# Reading a nanobody interface through its substitutions

The target is a blue (type 1) copper domain-containing protein from Nitrososphaerota.

Target sequence: MKQTIKENTVDIVGIESPFFSPNIINVLPRQTITFDNIDGNQHTITSVKAGTIEPDGKFDSKLLAPGKKFEITLNEKGTYEYFCAVHPPMRGKIIIS

Starting nanobody, numbered sequentially rather than by an antibody scheme: EVQLVESGGGLVQAGDSLRLSCTASGRTSSIHIVAWFRQAPGKEREFVSVIVLLIRSTDYADSVRGRFSISADSAKNTVYLQMNSLKPEDTAVYYCAVITRFRPVNLDDEKNYDHWGQGTQVTVSS

Predicted structure:
């Protein structure tokens, strides 16, 4: 039986729900998380204070062109919210546990 | 309603620097994204640079990347385009434009910008 390793990839799918696939991802500390912009528009992955659109400085991809990837690692356990600063209704979460 | 006024254009020599300004008035709180476009004689208007104001994230057309820098001063409702190492090919009328609505848009497509300035001429001689 092959051991299955969870792929830590979030696809940026577009401005319609679910916006991100998956829009909630659970990742172990220090594991690389990859955001892959598979949409035809520019987007950002910008960390925010929970329940707000206020950037908190934990990560920010800047403008991410179609076909480009953004990678991060997060060491501290917790929930990290993010959004696209170009399209604020696009929100997602990372759970480090 | 939003009004945009560009300034800072002029005649310079190749290799010179120039800083353009775009000052906004009216409903400036509705401005989310500011871009510079330019139009050379006989050519289509083309994307130059963009800033997403909330996070100050920027992007550039390949032809200007590394030479031009966009920035914003929110206290003055002004966006700047610093143009270094200017070339004769940079000769154009430069326009600032803004997006005031969030929607599915390509930021380098002029059709998505809903307010435009009148433009400022930049001429770069050899």
């Amino acid at each position: 039986m092959k051991q299955t390793i969870k792929e830590n990839t979030v696809d940026i799918v577009g401005i319609e729900s679910p916006f991100f696939s998956p829009n909630i991802i659970n990742v172990l500390p220090r594991q690389t998380i990859t955001f892959d912009n598979i949409d035809g528009n520019q987007h950002t992955i910008t960390s925010v204070k929970a329940g707000t659109i206020e950037p908190d400085g934990k990560f920010d991809s800047k403008l991410l062109a179609p076909g480009k990837k953004f990678e991060i690692t997060l060491n501290e356990k917790g929930t990290y919210e993010y959004f696209c600063a170009v399209h604020p209704p696009m929100r997602g979460k990372i759970i480090i546990s | 309603e939003v009004q945009l006024v560009e300034s800072g254009g002029g005649l310079v020599q190749a290799g010179d620097s120039l800083r353009l300004s775009c000052t906004a008035s009216g409903r400036t709180s509705s401005i989310h994204i500011v871009a510079w476009f330019r139009q050379a004689p006989g050519k289509e208007r083309e994307f130059v640079s963009v800033i997403v104001l909330l996070i100050r994230s920027t992007d550039y057309a390949d032809s200007v990347r590394g030479r031009f820098s966009i920035s914003a001063d929110s206290a003055k409702n002004t966006v700047y385009l610093q143009m270094n190492s200017l070339k004769p090919e940079d000769t154009a009328v430069y326009y600032c434009a803004v997006i005031t609505r969030f929607r599915p848009v390509n930021l380098d497509d002029e059709k998505n910008y809903d307010h435009w300035g009148q433009g400022t001429q930049v001429t770069v001689s050899s």

Nothing here is measured: every structure and every effect on binding is a computed prediction.

## 1. Ser57Ala

The first mutant makes the substitution Ser57Ala in the binder's CDR2 loop. The starting design, our first baseline, cannot be placed reliably on the target, so the serine's contacts are unknown. In comparison to it, the mutant shows a predicted gain in affinity and becomes the baseline.

Ala57 rests against target Lys62 and Leu63. A methyl group probably suits their hydrocarbon surfaces better than a polar hydroxyl does.

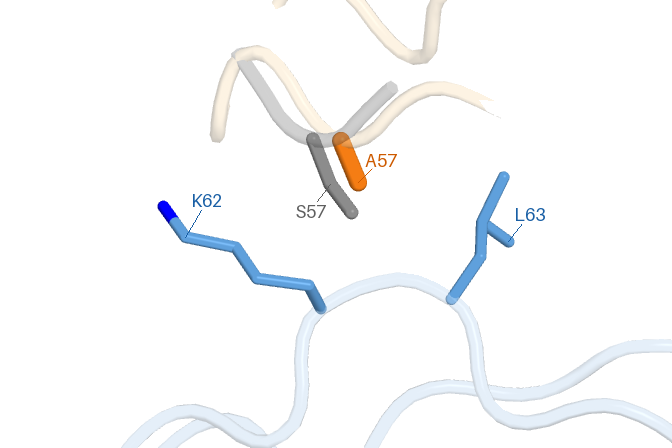
Ser57Ala beside target Lys62 and Leu63, with the old side chain in gray, the new one in orange and target residues in blue. The close-ups each come from a single predicted structure, whose polar contacts are dashed; a bond that most other predictions lack is treated as absent in the text.

## 2. Ala57Lys

Ala57Lys puts a long, positive side chain where alanine meets target Lys62 and Leu63. With this substitution, affinity is expected to fall sharply, so Ala57 stays.

The mutant has no dependable binding arrangement. Crowding and repulsion from target Lys62 are both plausible causes.

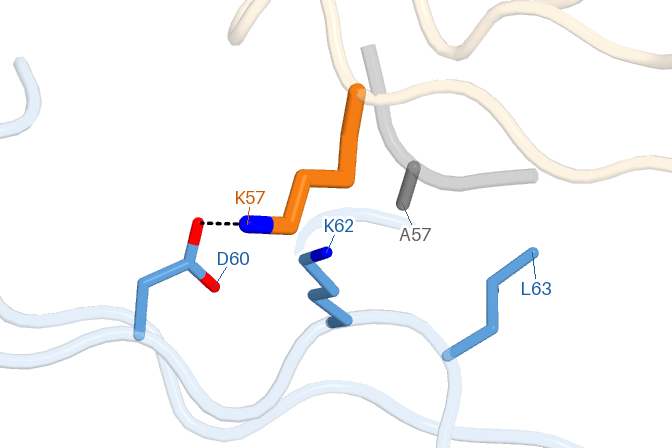
Ala57Lys with target Asp60, Lys62 and Leu63.

## 3. Asp59Trp, Leu107Arg and Asp108Thr

This mutant combines Asp59Trp in CDR2 with Leu107Arg and Asp108Thr in CDR3. Both aspartates graze target Gln42, and Asp59 also brushes Leu63. Binder Leu107 lies against target Leu63 and Val86 and makes a backbone hydrogen bond to Gln42. As a result of the three substitutions, predicted affinity drops steeply, and none is kept.

The new contacts are uncertain. Putting a charge against two hydrophobic residues could be costly, but the three effects cannot be separated.

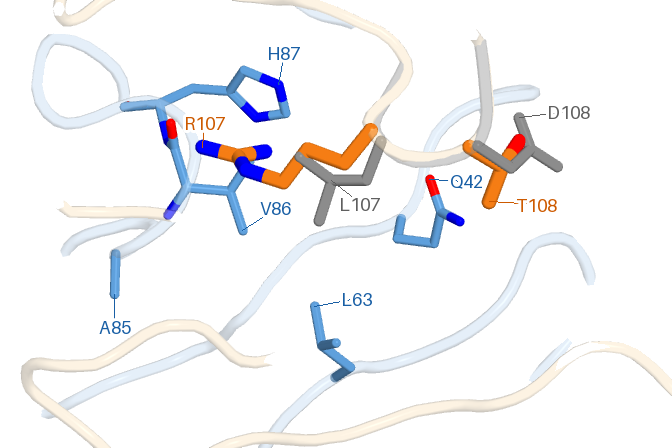
Leu107Arg and Asp108Thr, laid onto the baseline's pose, with target Gln42, Leu63 and Val86.

## 4. Asn106Leu and Leu107Pro

Asn106Leu changes a CDR3 residue that skims target Gly40, Asn41 and Gln42, while Leu107Pro replaces the leucine contacting target Gln42, Leu63 and Val86. All told, this mutant is predicted to bind more weakly, and the baseline stands.

No reliable placement emerges. Proline restricts the backbone, lacks an amide hydrogen and has less reach than leucine, so it may disrupt both hydrogen bonding and packing. Asn106Leu could also contribute.

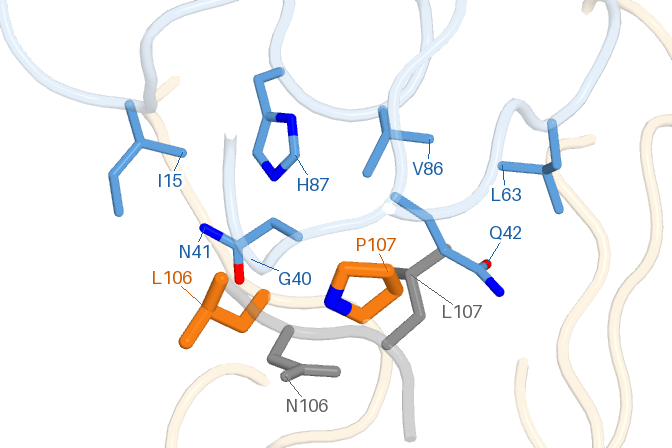
Asn106Leu and Leu107Pro with target Gly40, Asn41, Gln42, Leu63 and Val86.

## 5. Ile55Leu

Ile55Leu swaps a CDR2 residue for its isomer. The isoleucine sits against target Thr44 and Ala85, with a backbone hydrogen bond to Lys62. Compared with the baseline, the mutant shows a large loss of predicted affinity and is dropped.

The model no longer settles on a clear complex. Since both side chains are hydrophobic and equally large, shape probably matters here: isoleucine branches one carbon closer to the backbone.

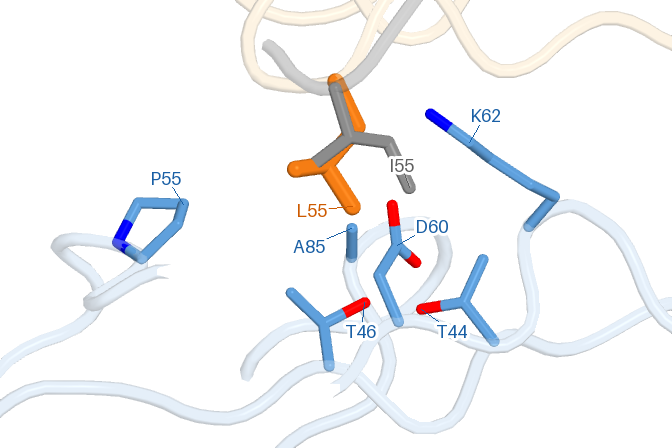
Ile55Leu with target Thr44, Thr46, Lys62 and Ala85.

## 6. Phe102Tyr

Phe102Tyr adds a hydroxyl to a CDR3 ring that leans on target Pro88. With this substitution, affinity is expected to stay about the same, and the baseline keeps phenylalanine.

Tyrosine meets the same proline, suggesting that the hydroxyl adds little.

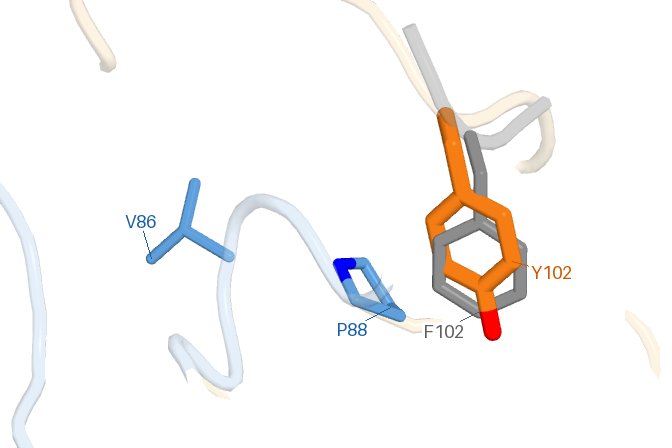
Phe102Tyr with target Val86 and Pro88.

## 7. Ile55Tyr

Ile55Tyr introduces an aromatic ring where isoleucine contacts target Thr44 and Ala85. As a result, modelled affinity decreases, and Ile55 remains.

The mutant's position on the target is unclear. Like leucine, the larger, flatter tyrosine may be unable to reproduce isoleucine's fit.

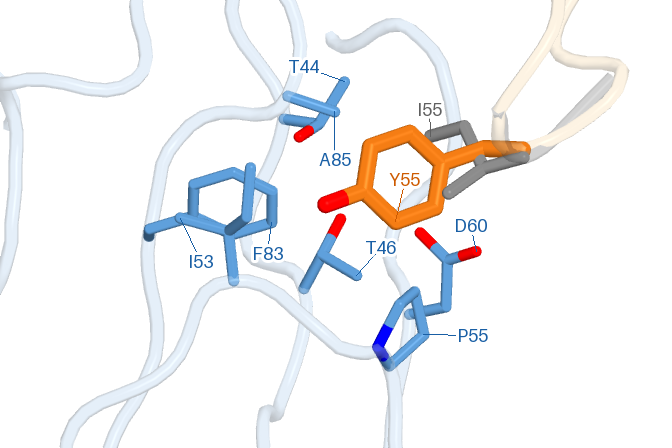
Ile55Tyr, laid onto the baseline's pose, with target Thr44, Pro55, Phe83 and Ala85.

## 8. Val52Lys

Val52Lys replaces a CDR2 valine nestled against target Leu63 and Ala85. Overall, the mutant is predicted to bind far more weakly and is set aside.

Its contacts cannot be assigned with confidence. Lysine probably needs more room than valine, and these nonpolar neighbours offer nothing to compensate for stripping water from its charge.

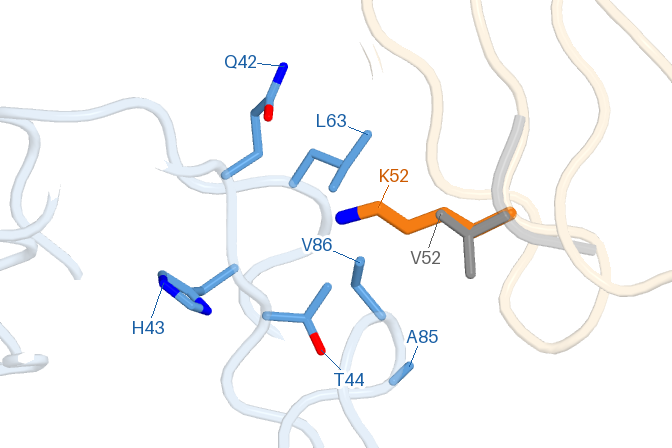
Val52Lys, laid onto the baseline's pose, with target Thr44, Leu63, Ala85 and Val86.

## 9. Pro104Tyr and Asn106Lys

Pro104Tyr and Asn106Lys both alter CDR3. The proline contacts target Ile15, while the asparagine only brushes target Gly40, Asn41 and Gln42. Relative to the baseline, the pair gives a predicted gain in affinity, and both are carried forward.

Tyr104 keeps the Ile15 contact and adds packing and a hydrogen bond to target Asn41, which Lys106 just grazes. Elsewhere, binder Asp59 gains a hydrogen bond to target Gln42. Tyrosine's ring and hydroxyl may suit this mixed nonpolar and polar surface, though neither substitution is tested alone.

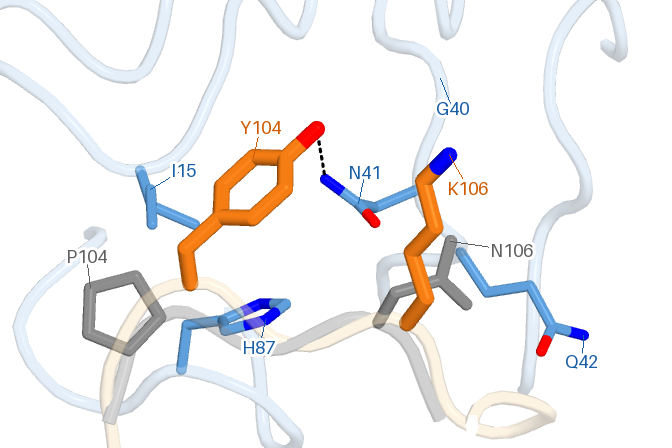
Pro104Tyr and Asn106Lys with target Ile15, Gly40, Asn41 and Gln42.

## 10. Phe102Ile

Phe102Ile removes the ring that, in this baseline, touches target Val86 and Pro88. With isoleucine in its place, affinity is expected to stay roughly level, so the baseline is unchanged.

Ile102 contacts target His87 and Pro88. Aromatic character seems unnecessary at this position.

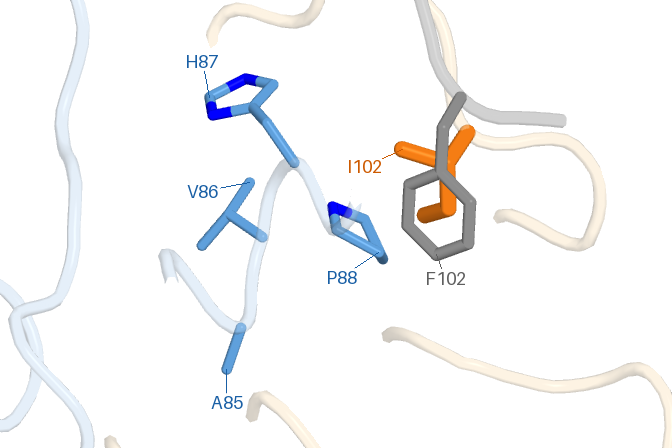
Phe102Ile with target Val86, His87 and Pro88.

## 11. Phe102Asp

Phe102Asp trades the same ring, against target Val86 and Pro88, for a short, negative side chain. After this substitution, predicted affinity roughly holds, and Phe102 is retained.

Asp102 makes only glancing contact with target Pro88 and Pro89. Losing the packing at so little cost suggests that it contributes little to begin with.

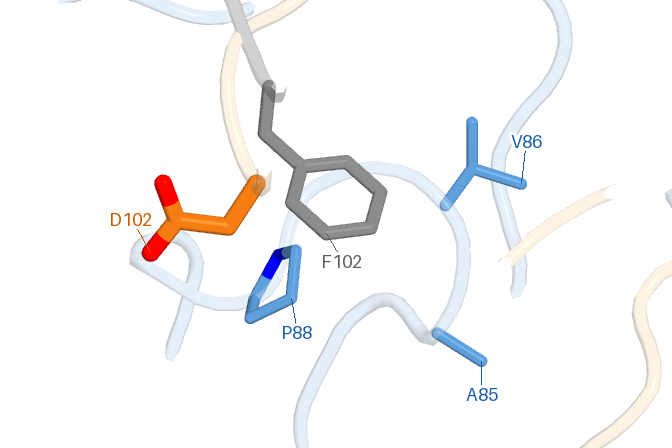
Phe102Asp with target Ala85, Val86 and Pro88.

## 12. His32Arg

His32Arg lengthens a CDR1 residue that has no consistent contact with the target. All told, the mutant is predicted to bind much more strongly and becomes the baseline.

Arg32 hydrogen-bonds to the backbone of target Val86 and lies against Pro88, while binder Lys106 now rests on target Asn41. Arginine's length probably lets it donate a hydrogen bond to a backbone carbonyl beyond histidine's reach.

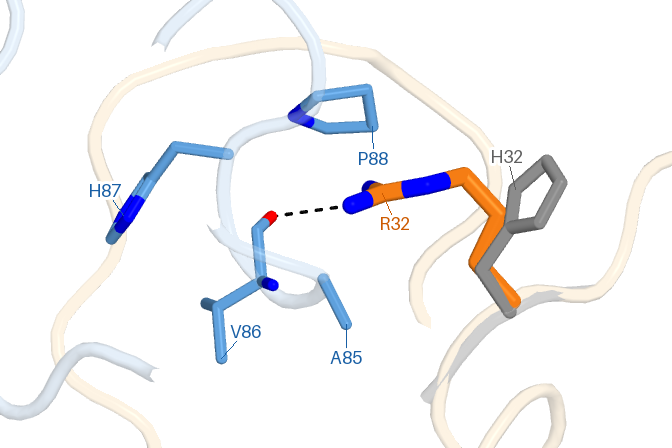
His32Arg with target Ala85, Val86, His87 and Pro88.

## 13. Asn112Asp

Asn112Asp adds a negative charge at a CDR3 position with no persistent target contact. In comparison to the baseline, the mutant shows higher computed affinity, and the substitution is kept.

Asp112 makes no lasting contact either. However, binder Tyr104 gains packing against target Gly14 and His87, while binder Lys106 loses its packing against target Asn41. The loop may shift, but no direct contact explains the gain.

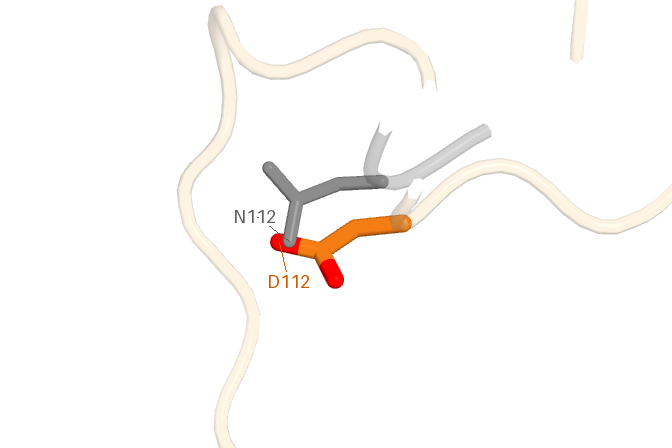
Asn112Asp, with no target residue near enough to be drawn.

## 14. Arg101Asn, Phe102Tyr and Asp108Arg

Arg101Asn, Phe102Tyr and Asp108Arg arrive together in CDR3. Of the old residues, only Phe102 steadily touches the target, at Pro88. With these substitutions, affinity is expected to increase, and all three enter the baseline.

Tyr102 still meets Pro88, and neither Asn101 nor Arg108 finds a steady target partner, so the contacts leave the gain unexplained. Phe102Tyr alone is about neutral in mutant 6, which hints at a role for the other two, although that background differs.

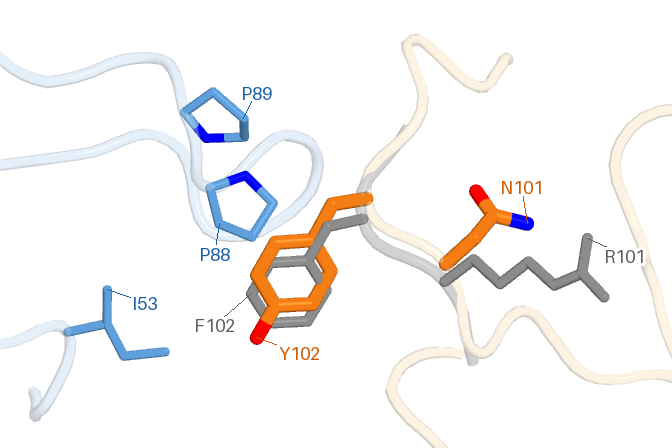
Arg101Asn and Phe102Tyr with target Ile53, Pro88 and Pro89.

## 15. Tyr102Val

Tyr102Val shrinks the side chain resting on target Pro88. Following the substitution, modelled affinity is about unchanged, and Tyr102 stays.

Valine also reaches the proline, consistent with a position that tolerates very different side chains.

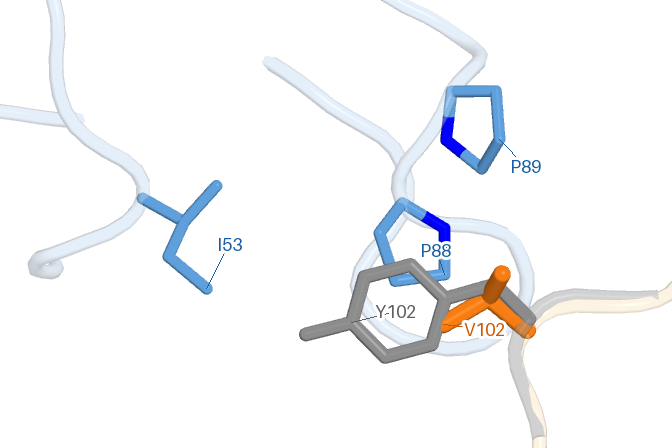
Tyr102Val with target Ile53, Pro88 and Pro89.

## 16. Ile55Arg

Ile55Arg puts a long, charged side chain where isoleucine meets target Thr44 and Ala85. Overall, the mutant is predicted to bind far more weakly, so Ile55 is kept.

Arg55 preserves the backbone hydrogen bond to target Lys62, contacts target Pro55 and Asp60, and forms a salt bridge with Asp60. Binder Tyr104 also gains contact with target His43. Yet the packing against Thr44 and Ala85 is gone. Together with the leucine and tyrosine results, this suggests that isoleucine's particular fit is worth more than the added contacts.

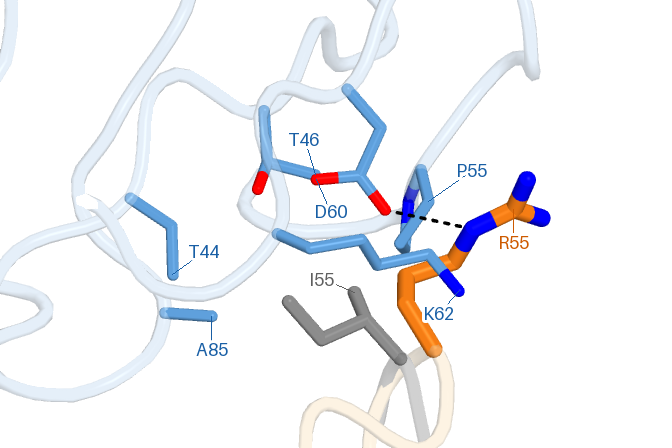
Ile55Arg with target Thr44, Pro55, Asp60, Lys62 and Ala85.

## The resulting design

The best design is mutant 14. It carries His32Arg, Ser57Ala, Arg101Asn, Phe102Tyr, Pro104Tyr, Asn106Lys, Asp108Arg and Asn112Asp. It is predicted to bind far better than the starting design, with a confidently modelled interface.

Final sequence: EVQLVESGGGLVQAGDSLRLSCTASGRTSSIRIVAWFRQAPGKEREFVSVIVLLIRATDYADSVRGRFSISADSAKNTVYLQMNSLKPEDTAVYYCAVITNYRYVKLRDEKDYDHWGQGTQVTVSS

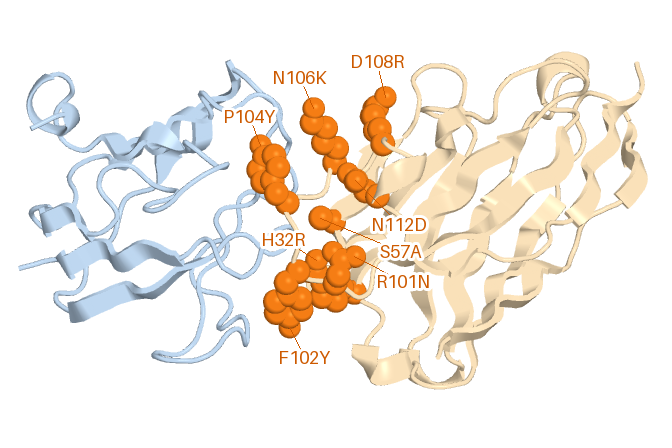
The final complex, with the target in pale blue, the binder in pale orange and side chains that differ from the start as orange spheres.

## What this target wants from a binder

In CDR2, the predictions favor nonpolar side chains of the right size and shape: Val52 against target Ala85, Ile55 against target Thr44 and Ala85, and a small Ala57 against target Lys62 and Leu63. Binder Leu54 contacts target Pro55 and Phe83, though it is never varied. Binder Asp59 adds a hydrogen bond to target Gln42.

In CDR1, they favor a long hydrogen-bond donor at position 32. In the final model, Arg32 bonds to the backbone of target Ala85 and Val86, while binder Ile33 lies against Val86.

In CDR3, the favored design has a polar aromatic residue, Tyr104, spanning target Gly14, Ile15, Asn41 and His87, with its hydrogen bond now going to target Asp39. Binder Val105 makes backbone hydrogen bonds to target Asn41 and His87, and hydrophobic Leu107 covers target Leu63 and Val86. Position 102 is permissive, and Asp112 appears to help indirectly.

The predictions argue against lysine at binder positions 52 and 57, and against replacing Ile55, even with its isomer or to gain a salt bridge. Replacing Leu107 with arginine or proline also looks risky, though that evidence comes only from combined substitutions.